A glutamate on one of the target's helices offers a binder two things: a negative charge to pair with and a short carbon stem to lean against. Around it lie more helical surface and an adjoining loop, which together form the site studied here. The target is a Pop8-like domain-containing protein from Metschnikowia, annotated as a subunit of ribonucleases P/MRP, and the binder is a nanobody.

Target sequence: MSGWHYLRIKITPDPILEQNNRPLYNNIDVDLLTWRSMLTHALGQLYGLLGEASHFDVLVKQTQKPAVEAVVRIQEADVHRFCTSLLNYSCCLSDYLGQEYPVSAYARVVDRLPFLGVVVDETLVRV

Starting nanobody: QVQLQESGGGLVQPGGSLRLSCAASGTSYILPRMGWYRQAPGKERELVASIYINGNTNYAESVEGRFTISRDNVKNTLYLQMNSLKPEDTAMYYCRDKFTDSWGQGTQVTVSS

In silico complex, binder last:
Amino acid sequence: MSGWHYLRIKITPDPILEQNNRPLYNNIDVDLLTWRSMLTHALGQLYGLLGEASHFDVLVKQTQKPAVEAVVRIQEADVHRFCTSLLNYSCCLSDYLGQEYPVSAYARVVDRLPFLGVVVDETLVRV
Amino acid sequence: QVQLQESGGGLVQPGGSLRLSCAASGTSYILPRMGWYRQAPGKERELVASIYINGNTNYAESVEGRFTISRDNVKNTLYLQMNSLKPEDTAMYYCRDKFTDSWGQGTQVTVSS
């Protein structure tokens, strides 16, 4: 192994979005570039320019909407910093997805793999 | 400390075209939300167009179909292609990074015969 860790990260919007506008919720699609921007911002908020310069790769994202999960790889030495940056990170989705999303969202690590595991979007694997 | 620098304004005849540019510096991440605003003399500053990192755009009704907002994510540069210009488009045009609430100094666009 090259010392990479693999993290599955989820964006969870305020529940009021799904409750009040389920079609809009079901259309969420966080693309790879948006993931890059959110995660770099989280690192920068806690660690400044050194955090913004952290090396990580967004490898894959969910392909079926709502597409709110992605897998990142980071070097083992940076895992603690990366996870710490997400602990209380939130954003407004209207900054990333459009004015029709005036809700907060939280990012969290939902799985952590010390090896290159199967990078699986559950909607793709069940077929 | 995002810094924004507009360029590309000038004097143009009705029906003409201009392309505004806005270079962003002072950050290493891709700005998620940027826009062009304008202010004519005696009027409030108004949104002209906005663009998100995912490519979603929004246009003021008065410019839709004539103006095109775009961005270069690698250069962190925002553009506004303005076609079929009208005297009513005469204003100071400002670039804004909504994420850090930063403004450029503005570039003047004047549409006159």
């Amino acid at each position: 192994m090259s010392g990479w860790h693999y993290l599955r990260i989820k964006i969870t919007p305020d529940p009021i979005l799904e409750q009040n506008n389920r079609p809009l919720y079901n259309n969420i699609d966080v693309d790879l570039l948006t993931w890059r921007s959110m995660l770099t911002h989280a690192l920068g908020q806690l660690y400044g320019l050194l955090g913004e310069a952290s090396h990580f790769d967004v490898l894959v994202k969910q392909t079926q909407k709502p597409a709110v999960e992605a897998v990142v790889r980071i070097q083992e030495a940076d895992v603690h910093r990366f996870c710490t940056s997400l602990l209380n990170y939130s954003c407004c989705l209207s900054d990333y997805l459009g004015q029709e999303y005036p809700v907060s969202a939280y990012a969290r690590v939902v799985d952590r793999l010390p090896f290159l595991g199967v990078v699986v979007d559950e909607t793709l694997v069940r077929v | 400390q995002v810094q924004l620098q507009e360029s590309g304004g000038g004097l143009v005849q009705p029906g003409g075209s201009l392309r505004l540019s806005c270079a962003a510096s002072g950050t290493s991440y891709i700005l998620p939300r940027m826009g062009w605003y304008r202010q004519a003399p005696g009027k409030e500053r108004e949104l002209v167009a906005s663009i998100y990192i995912n490519g979603n755009t929004n246009y003021a009704e008065s410019v839709e179909g004539r103006f095109t907002i775009s961005r270069d994510n690698v250069k962190n540069t925002l553009y506004l292609q303005m076609n079929s210009l009208k005297p009513e488009d005469t204003a100071m045009y400002y670039c804004r990074d909504k994420f850090t609430d930063s403004w450029g100094q503005g570039t003047q666009v004047t549409v006159s015969s």

Every structure and binding outcome below is a model's prediction, with nothing measured. Residues are numbered sequentially along each chain, without an antibody numbering scheme. All mutations are in the nanobody, and each mutant is built on and compared with the best design so far, the incumbent.

## Mutant 1: P32Y+K98N

In CDR1, P32 rests against target Y96, while K98 in CDR3 has no lasting contact. The double mutant ranks much lower, and the model cannot place it reliably. Proline restricts the backbone, so a bulky tyrosine may disturb both loop shape and fit, though K98N could also contribute.

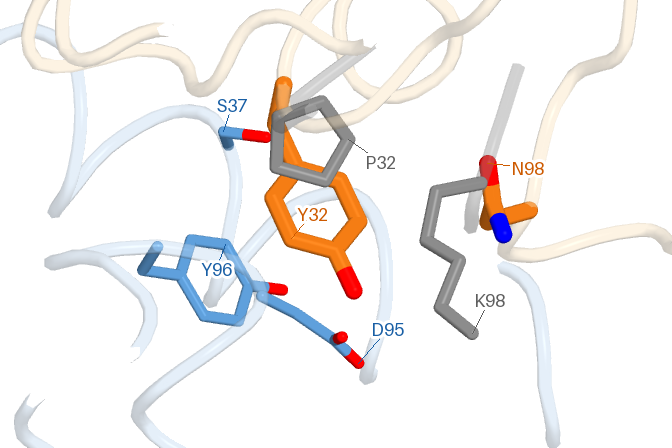
P32Y+K98N near target S37, D95 and Y96, with old side chains gray, new ones orange and target residues blue. These views use one predicted model apiece and draw its polar contacts as dashes; the text counts only contacts that most of the models share.

## Mutant 2: R33G+D101S

R33 of CDR1 lies against target D95 and forms a salt bridge with it; D101 of CDR3 makes no regular contact. The pair is computed to be highly unfavorable, and no dependable pose emerges. Glycine removes the side chain and adds flexibility, a plausible cost that cannot be separated from D101S.

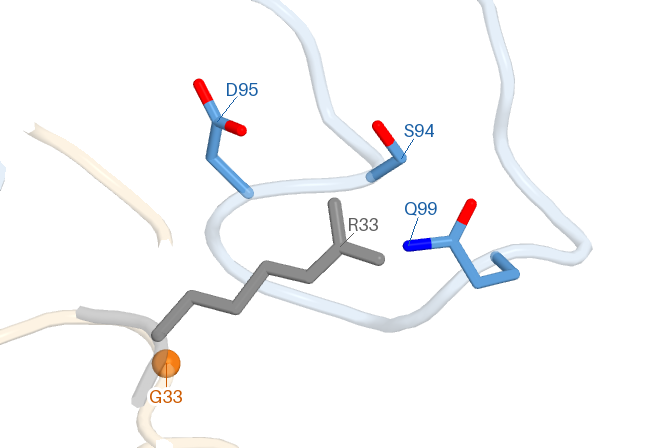
R33G near target S94, D95 and Q99.

## Mutant 3: I30L+R33L

I30 of CDR1 hydrogen-bonds through its backbone to target S37, and R33 pairs with target D95. The mutant ranks about level with the incumbent, which stays. Binder L30 keeps the backbone bond, but binder L33 only grazes target S94 and D95. Binder Y52 gains packing on target S94, while S28 loses its backbone bond to target E52. The salt bridge seems dispensable, at least in this combination.

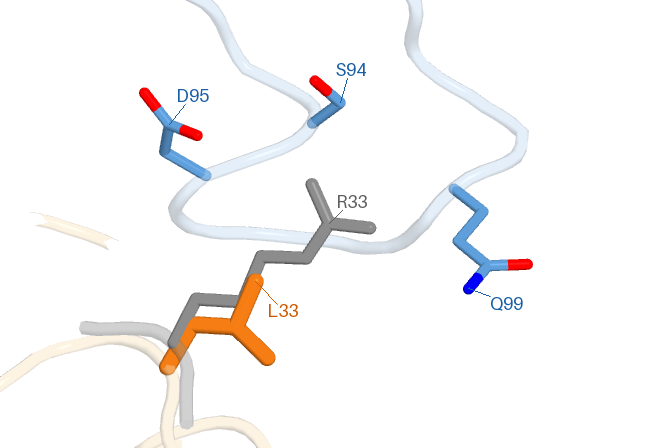
R33L beside target S94, D95 and Q99.

## Mutant 4: F99L

F99 in CDR3 sits against target H41, D95 and Y96. With leucine there, the modelled interaction gets stronger, and F99L is carried forward. L99 still meets target H41 and D95 but gives up Y96. A smaller, branched hydrophobe may fit more comfortably than a flat ring, although the contacts alone do not explain the gain.

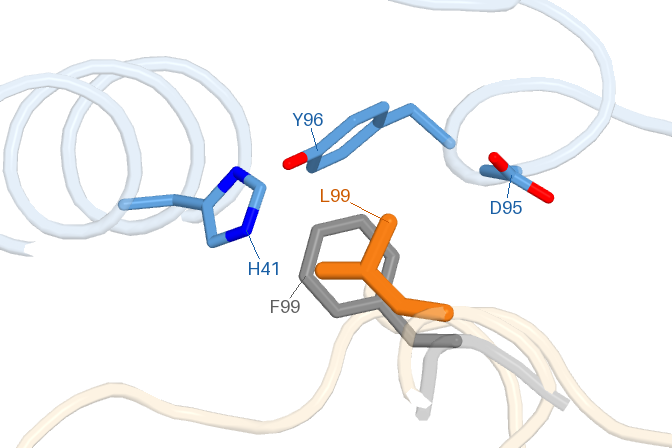
F99L among target H41, D95 and Y96.

## Mutant 5: L99N

Binder L99 nestles against target H41 and D95. Asparagine is predicted to diminish binding sharply. It merely brushes target D95, binder R33 and Y52 lose their bonds to the target S94 backbone, and Y52 comes off target L97. Since asparagine is close to leucine in size, this spot probably needs nonpolar character.

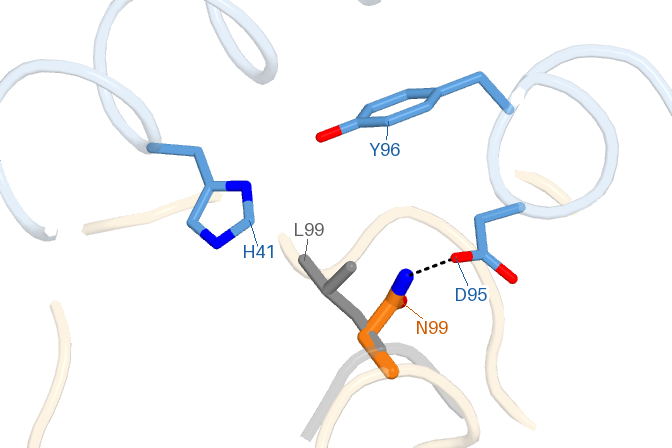
L99N with target H41, D95 and Y96.

## Mutant 6: T27N+P32G+R33N

In the incumbent's CDR1, T27 hydrogen-bonds to target E52, P32 touches target Y96, and R33 engages target D95 and the S94 backbone. This mutant ranks far lower, with its placement uncertain. Swapping rigid proline for glycine may loosen the loop, but any of the mutations could be responsible.

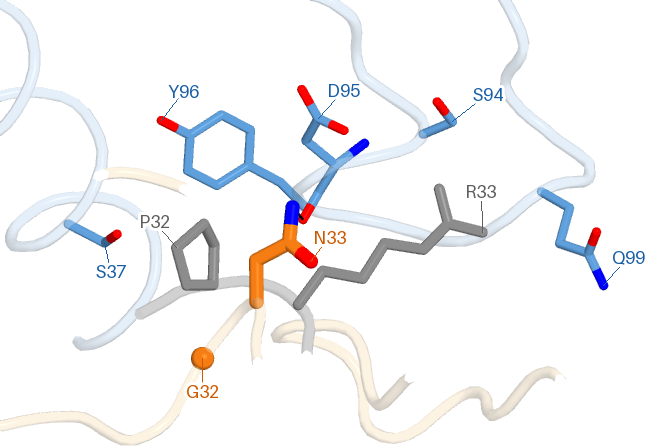
R33N and P32G near target S37, S94, D95 and Y96.

## Mutant 7: T27E+S28T+N56S

T27 and S28 both hydrogen-bond to target E52, and N56 in CDR2 bonds to the target L97 backbone. The modelled interaction gets weaker. T28 preserves the serine's bonds, but E27 brings a negative charge close to target E52. S56 loses steady contact, and binder N54 also lets go of target L97. Charge repulsion and the lost CDR2 bonds are both likely costs.

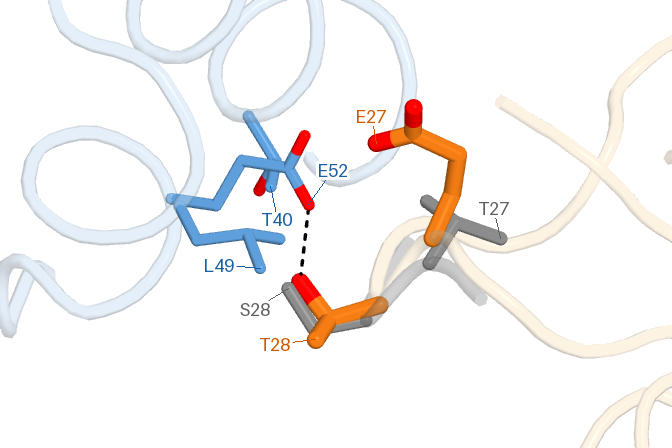
S28T and T27E near target T40, L49 and E52.

## Mutant 8: S28K+P32A

S28 holds target E52 through backbone and side chain, and P32 leans on target Y96. The combination is computed to be strongly unfavorable, leaving no trustworthy pose. Lysine might complement the glutamate, but any such benefit is apparently outweighed, perhaps by the loss of proline.

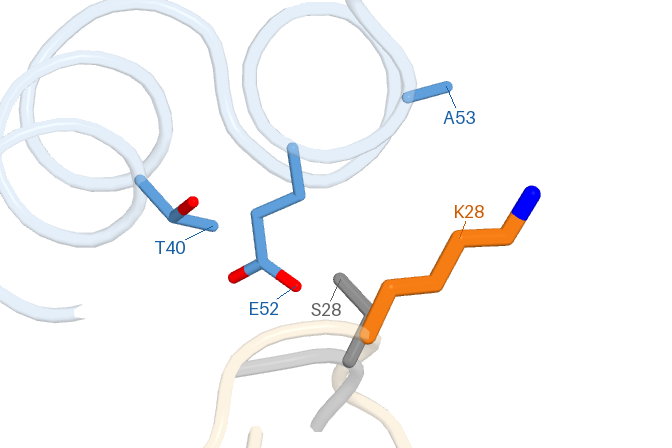
S28K beside target T40, E52 and A53.

## Mutant 9: T27K+P32L+R33T

These mutations replace the bond from T27 to target E52, the packing of P32 on target Y96, and the hold of R33 on target S94 and D95. The modelled interaction gets much weaker, and the binder finds no settled position. Large, small and nonpolar replacements for P32 have all fared badly, hinting that its ring matters, though it is never changed alone.

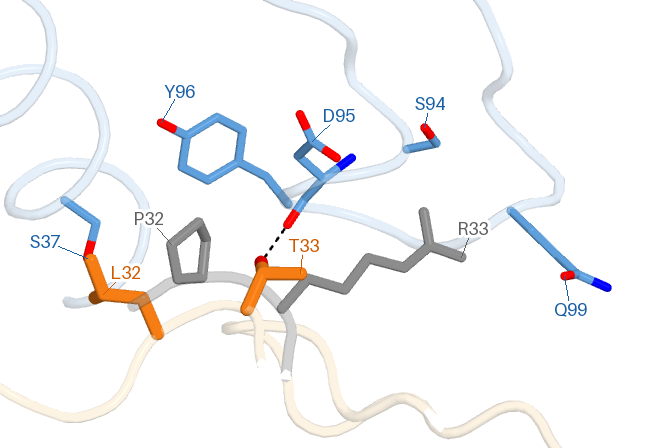
R33T and P32L near target S94, D95 and Y96.

## Mutant 10: T27R+N56Q

T27 hydrogen-bonds to target E52, and N56 to the backbone of target L97. Together the mutations are predicted to boost binding, and both enter the incumbent. R27 forms a salt bridge with target E52, and Q56 keeps the backbone bond, although binder N54 loses its own. Charge pairing is an appealing explanation, given the result with T27E, but the longer glutamine may share the credit.

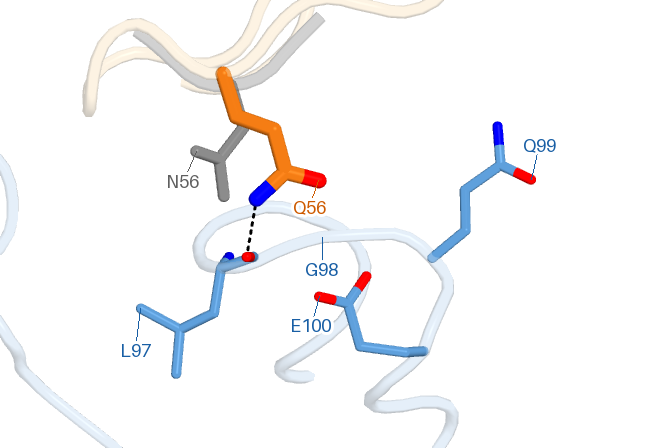
N56Q along target L97, G98, Q99 and E100.

## Mutant 11: R27P+I30K+T100G

R27 pairs with target E52, the I30 backbone bonds to target S37, and T100 in CDR3 has no persistent contact. The mutant falls far below the incumbent in rank. P27 and G100 make no steady contact, and K30 takes over the salt bridge. S28 loses its bonds to target E52, while binder Y29 shifts from target H41 toward R36 and S37. Lysine may be pulling CDR1 out of position.

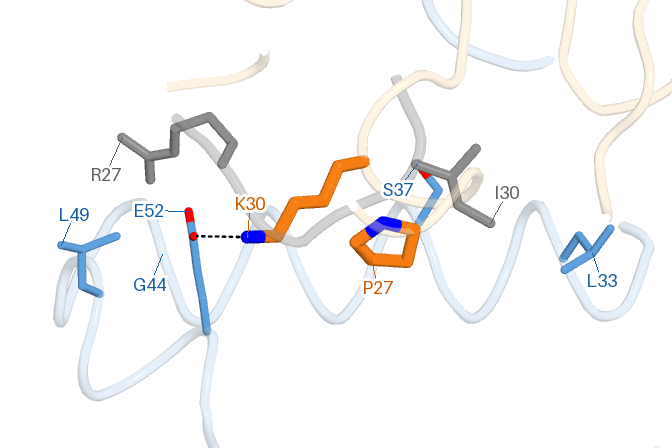
I30K and R27P near target L33, S37, L49 and E52.

## Mutant 12: I30K+T100G

This mutant keeps R27 and changes I30, bonded to target S37, and the uninvolved T100. It is computed to be very unfavorable. K30 retains the backbone bond and G100 stays out of contact, while binder Y52 loses its packing on target L97. Such modest contact changes hardly account for so large a drop.

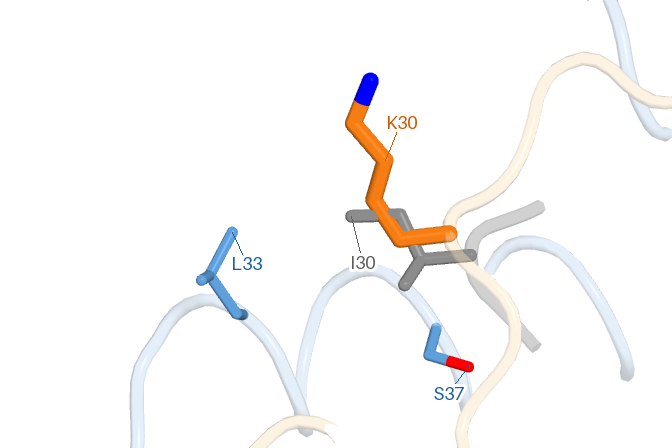
I30K beside target L33 and S37.

## Mutant 13: I30K

Here only I30 changes, a residue whose contact with target S37 runs through its backbone. The modelled interaction weakens greatly, and no reliable pose is found. Lysine alone is therefore enough to explain the two preceding drops. With leucine tolerated earlier, a nonpolar side chain here probably helps hold CDR1 in shape.

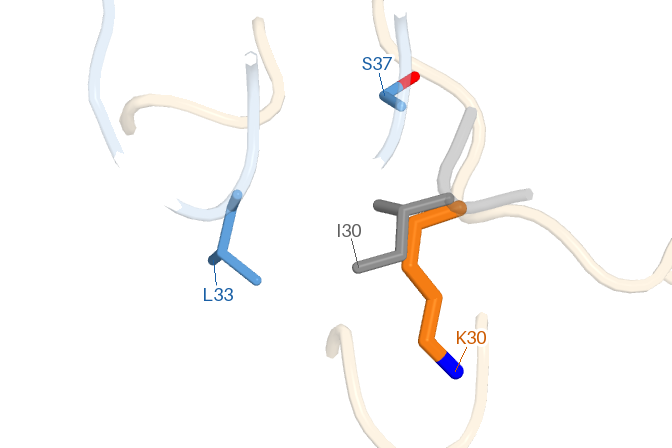
I30K with target L33 and S37.

## Mutant 14: R27Y+I30L+Y52G

R27 pairs with target E52, and I30 bonds to target S37. Binder Y52, in CDR2, lies along target D95 through G98 and hydrogen-bonds to the backbone of target S94 and Q99. The mutant ranks much lower and cannot be placed with confidence. Removing so well-connected a tyrosine is the likeliest cause, though the salt bridge goes too.

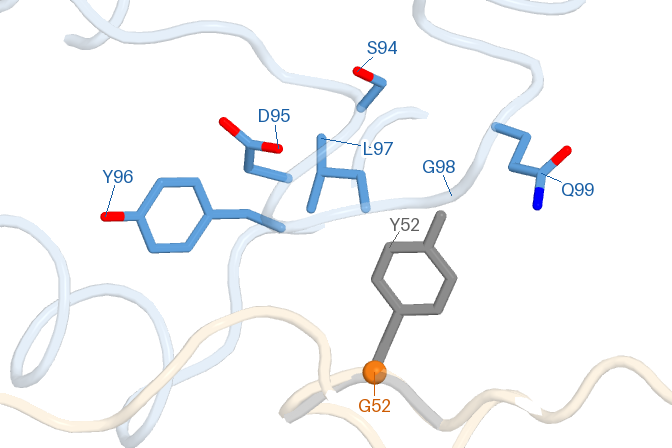
Y52G laid onto the earlier design's pose, beside target S94 through Q99.

## Mutant 15: R27P+S28Y+T100G

R27 and S28 both make polar contacts with target E52, while T100 has no steady partner. This mutant ranks higher and becomes the incumbent with all three mutations. P27 only skims target E52, and G100 remains uninvolved. Y28 keeps the backbone bond to target E52 and spreads its ring over target L49, E52 and A53. Covering this largely nonpolar patch may outweigh the lost salt bridge, although the proline and glycine could help by reshaping their loops.

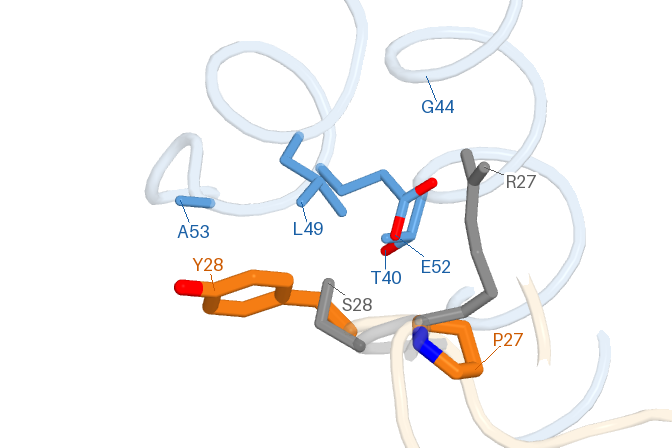
S28Y and R27P near target L49, E52 and A53.

## Mutant 16: P32G+R33L+Y52W

P32 contacts target Y96, R33 meets target S94 and D95, and binder Y52 spans target S94 through Q99. The set is predicted to diminish binding severely, and its pose is unresolved. Tryptophan is aromatic but bulkier and lacks the tyrosine hydroxyl; the missing proline is another suspect.

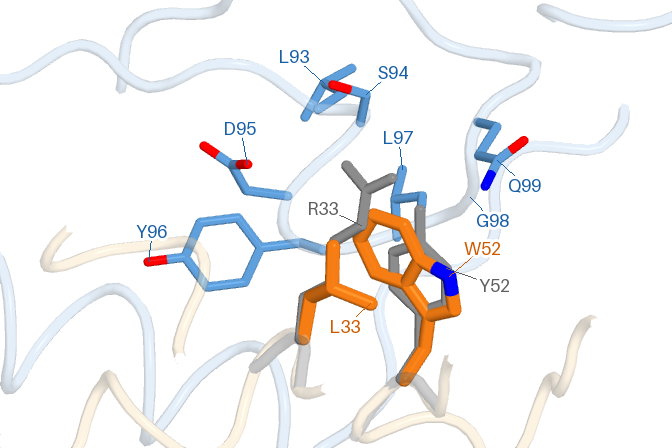
Y52W and R33L laid onto the earlier design's pose, near target L93 through Q99.

## Mutant 17: Y29E+I30K

Y29 in CDR1 covers target S37, T40, H41 and E52, and I30 bonds to target S37. The modelled interaction becomes far weaker. E29 forms a salt bridge with target R36 and contacts S37 and T40, while K30 pairs with target E52. Binder Y28 leaves target L49 and E52 for L33. The new charge pairs apparently cannot repay the displaced aromatic packing, and I30K may suffice for the drop.

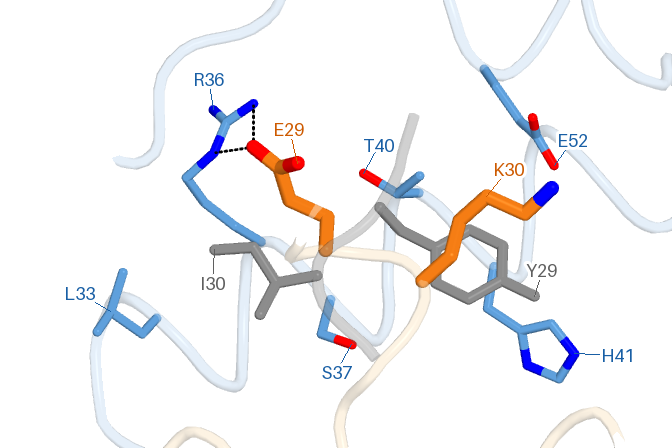
Y29E+I30K near target R36, S37, T40, H41 and E52.

## Mutant 18: Y29S+I30N+Y52N

Y29 and I30 meet the target helix around S37, while binder Y52 lies along target S94 through Q99. These small polar replacements are computed to be deeply unfavorable, with no convincing pose. They probably strip away too much packing surface, though their separate costs are unknown.

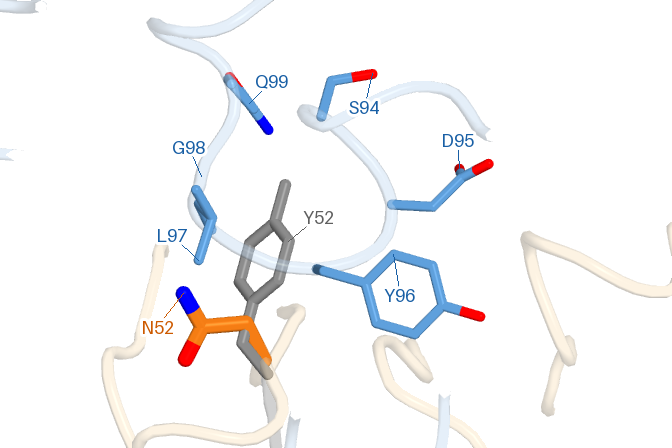
Y52N laid onto the earlier design's pose, beside target S94 through Q99.

## Mutant 19: G26F+R33G+Y52E

G26 in CDR1 lightly touches target L49, while R33 and binder Y52 both lean on target D95 and bond to the target backbone nearby. The mutant ranks far lower, and its position is indeterminate. Glutamate would replace the ring with a negative charge near target D95, just as the arginine disappears, which plausibly causes repulsion. The effect of G26F is unclear.

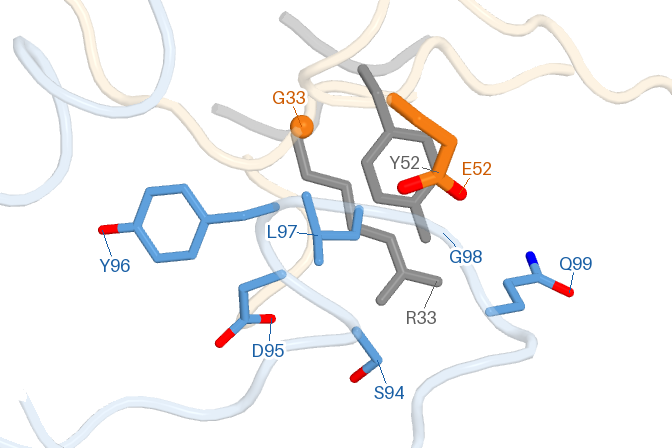
Y52E and R33G laid onto the earlier design's pose, near target S94 through Q99.

## What the target wants

The best design overall is mutant 15, which differs from the start by T27P+S28Y+N56Q+F99L+T100G. It ranks far higher than the starting nanobody, and its interface is predicted with confidence.

Final nanobody: QVQLQESGGGLVQPGGSLRLSCAASGPYYILPRMGWYRQAPGKERELVASIYINGQTNYAESVEGRFTISRDNVKNTLYLQMNSLKPEDTAMYYCRDKLGDSWGQGTQVTVSS

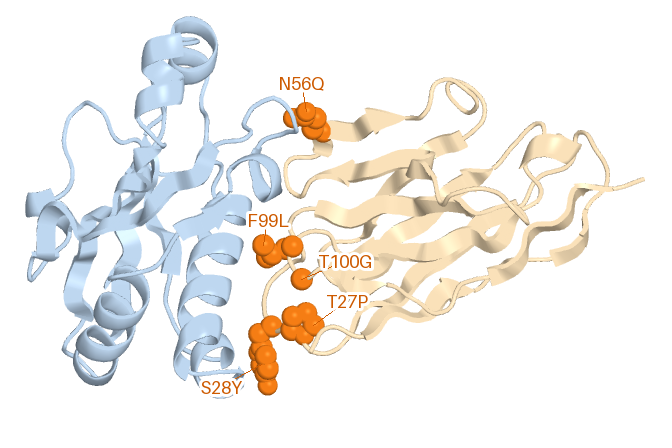
The whole final complex, with the target pale blue, the binder pale orange and side chains that differ from the start as orange spheres.

The predictions favor aromatic cover around target E52: binder Y28 over target L49 and A53, and Y29 over target S37, T40 and H41. Backbone hydrogen bonds from binder positions 28 and 30 to target E52 and S37 accompany that packing. A salt bridge from position 27 appears useful but optional.

Along target S94 through Q99, they favor keeping binder Y52, whose ring packs while it hydrogen-bonds to the backbone, flanked by P32, R33 and an amide side chain at position 56. The evidence for these comes from combined mutations, and position 33 tolerates leucine in one setting. Binder position 99 prefers leucine against target H41 and D95, and the untested I53 supplies nonpolar contact with target L33 and T34.

The clearest things the predictions disfavor are lysine at binder position 30 and asparagine at 99. More tentatively, they argue against placing acidic residues near target E52 or D95, replacing P32, and trading aromatic packing for extra salt bridges.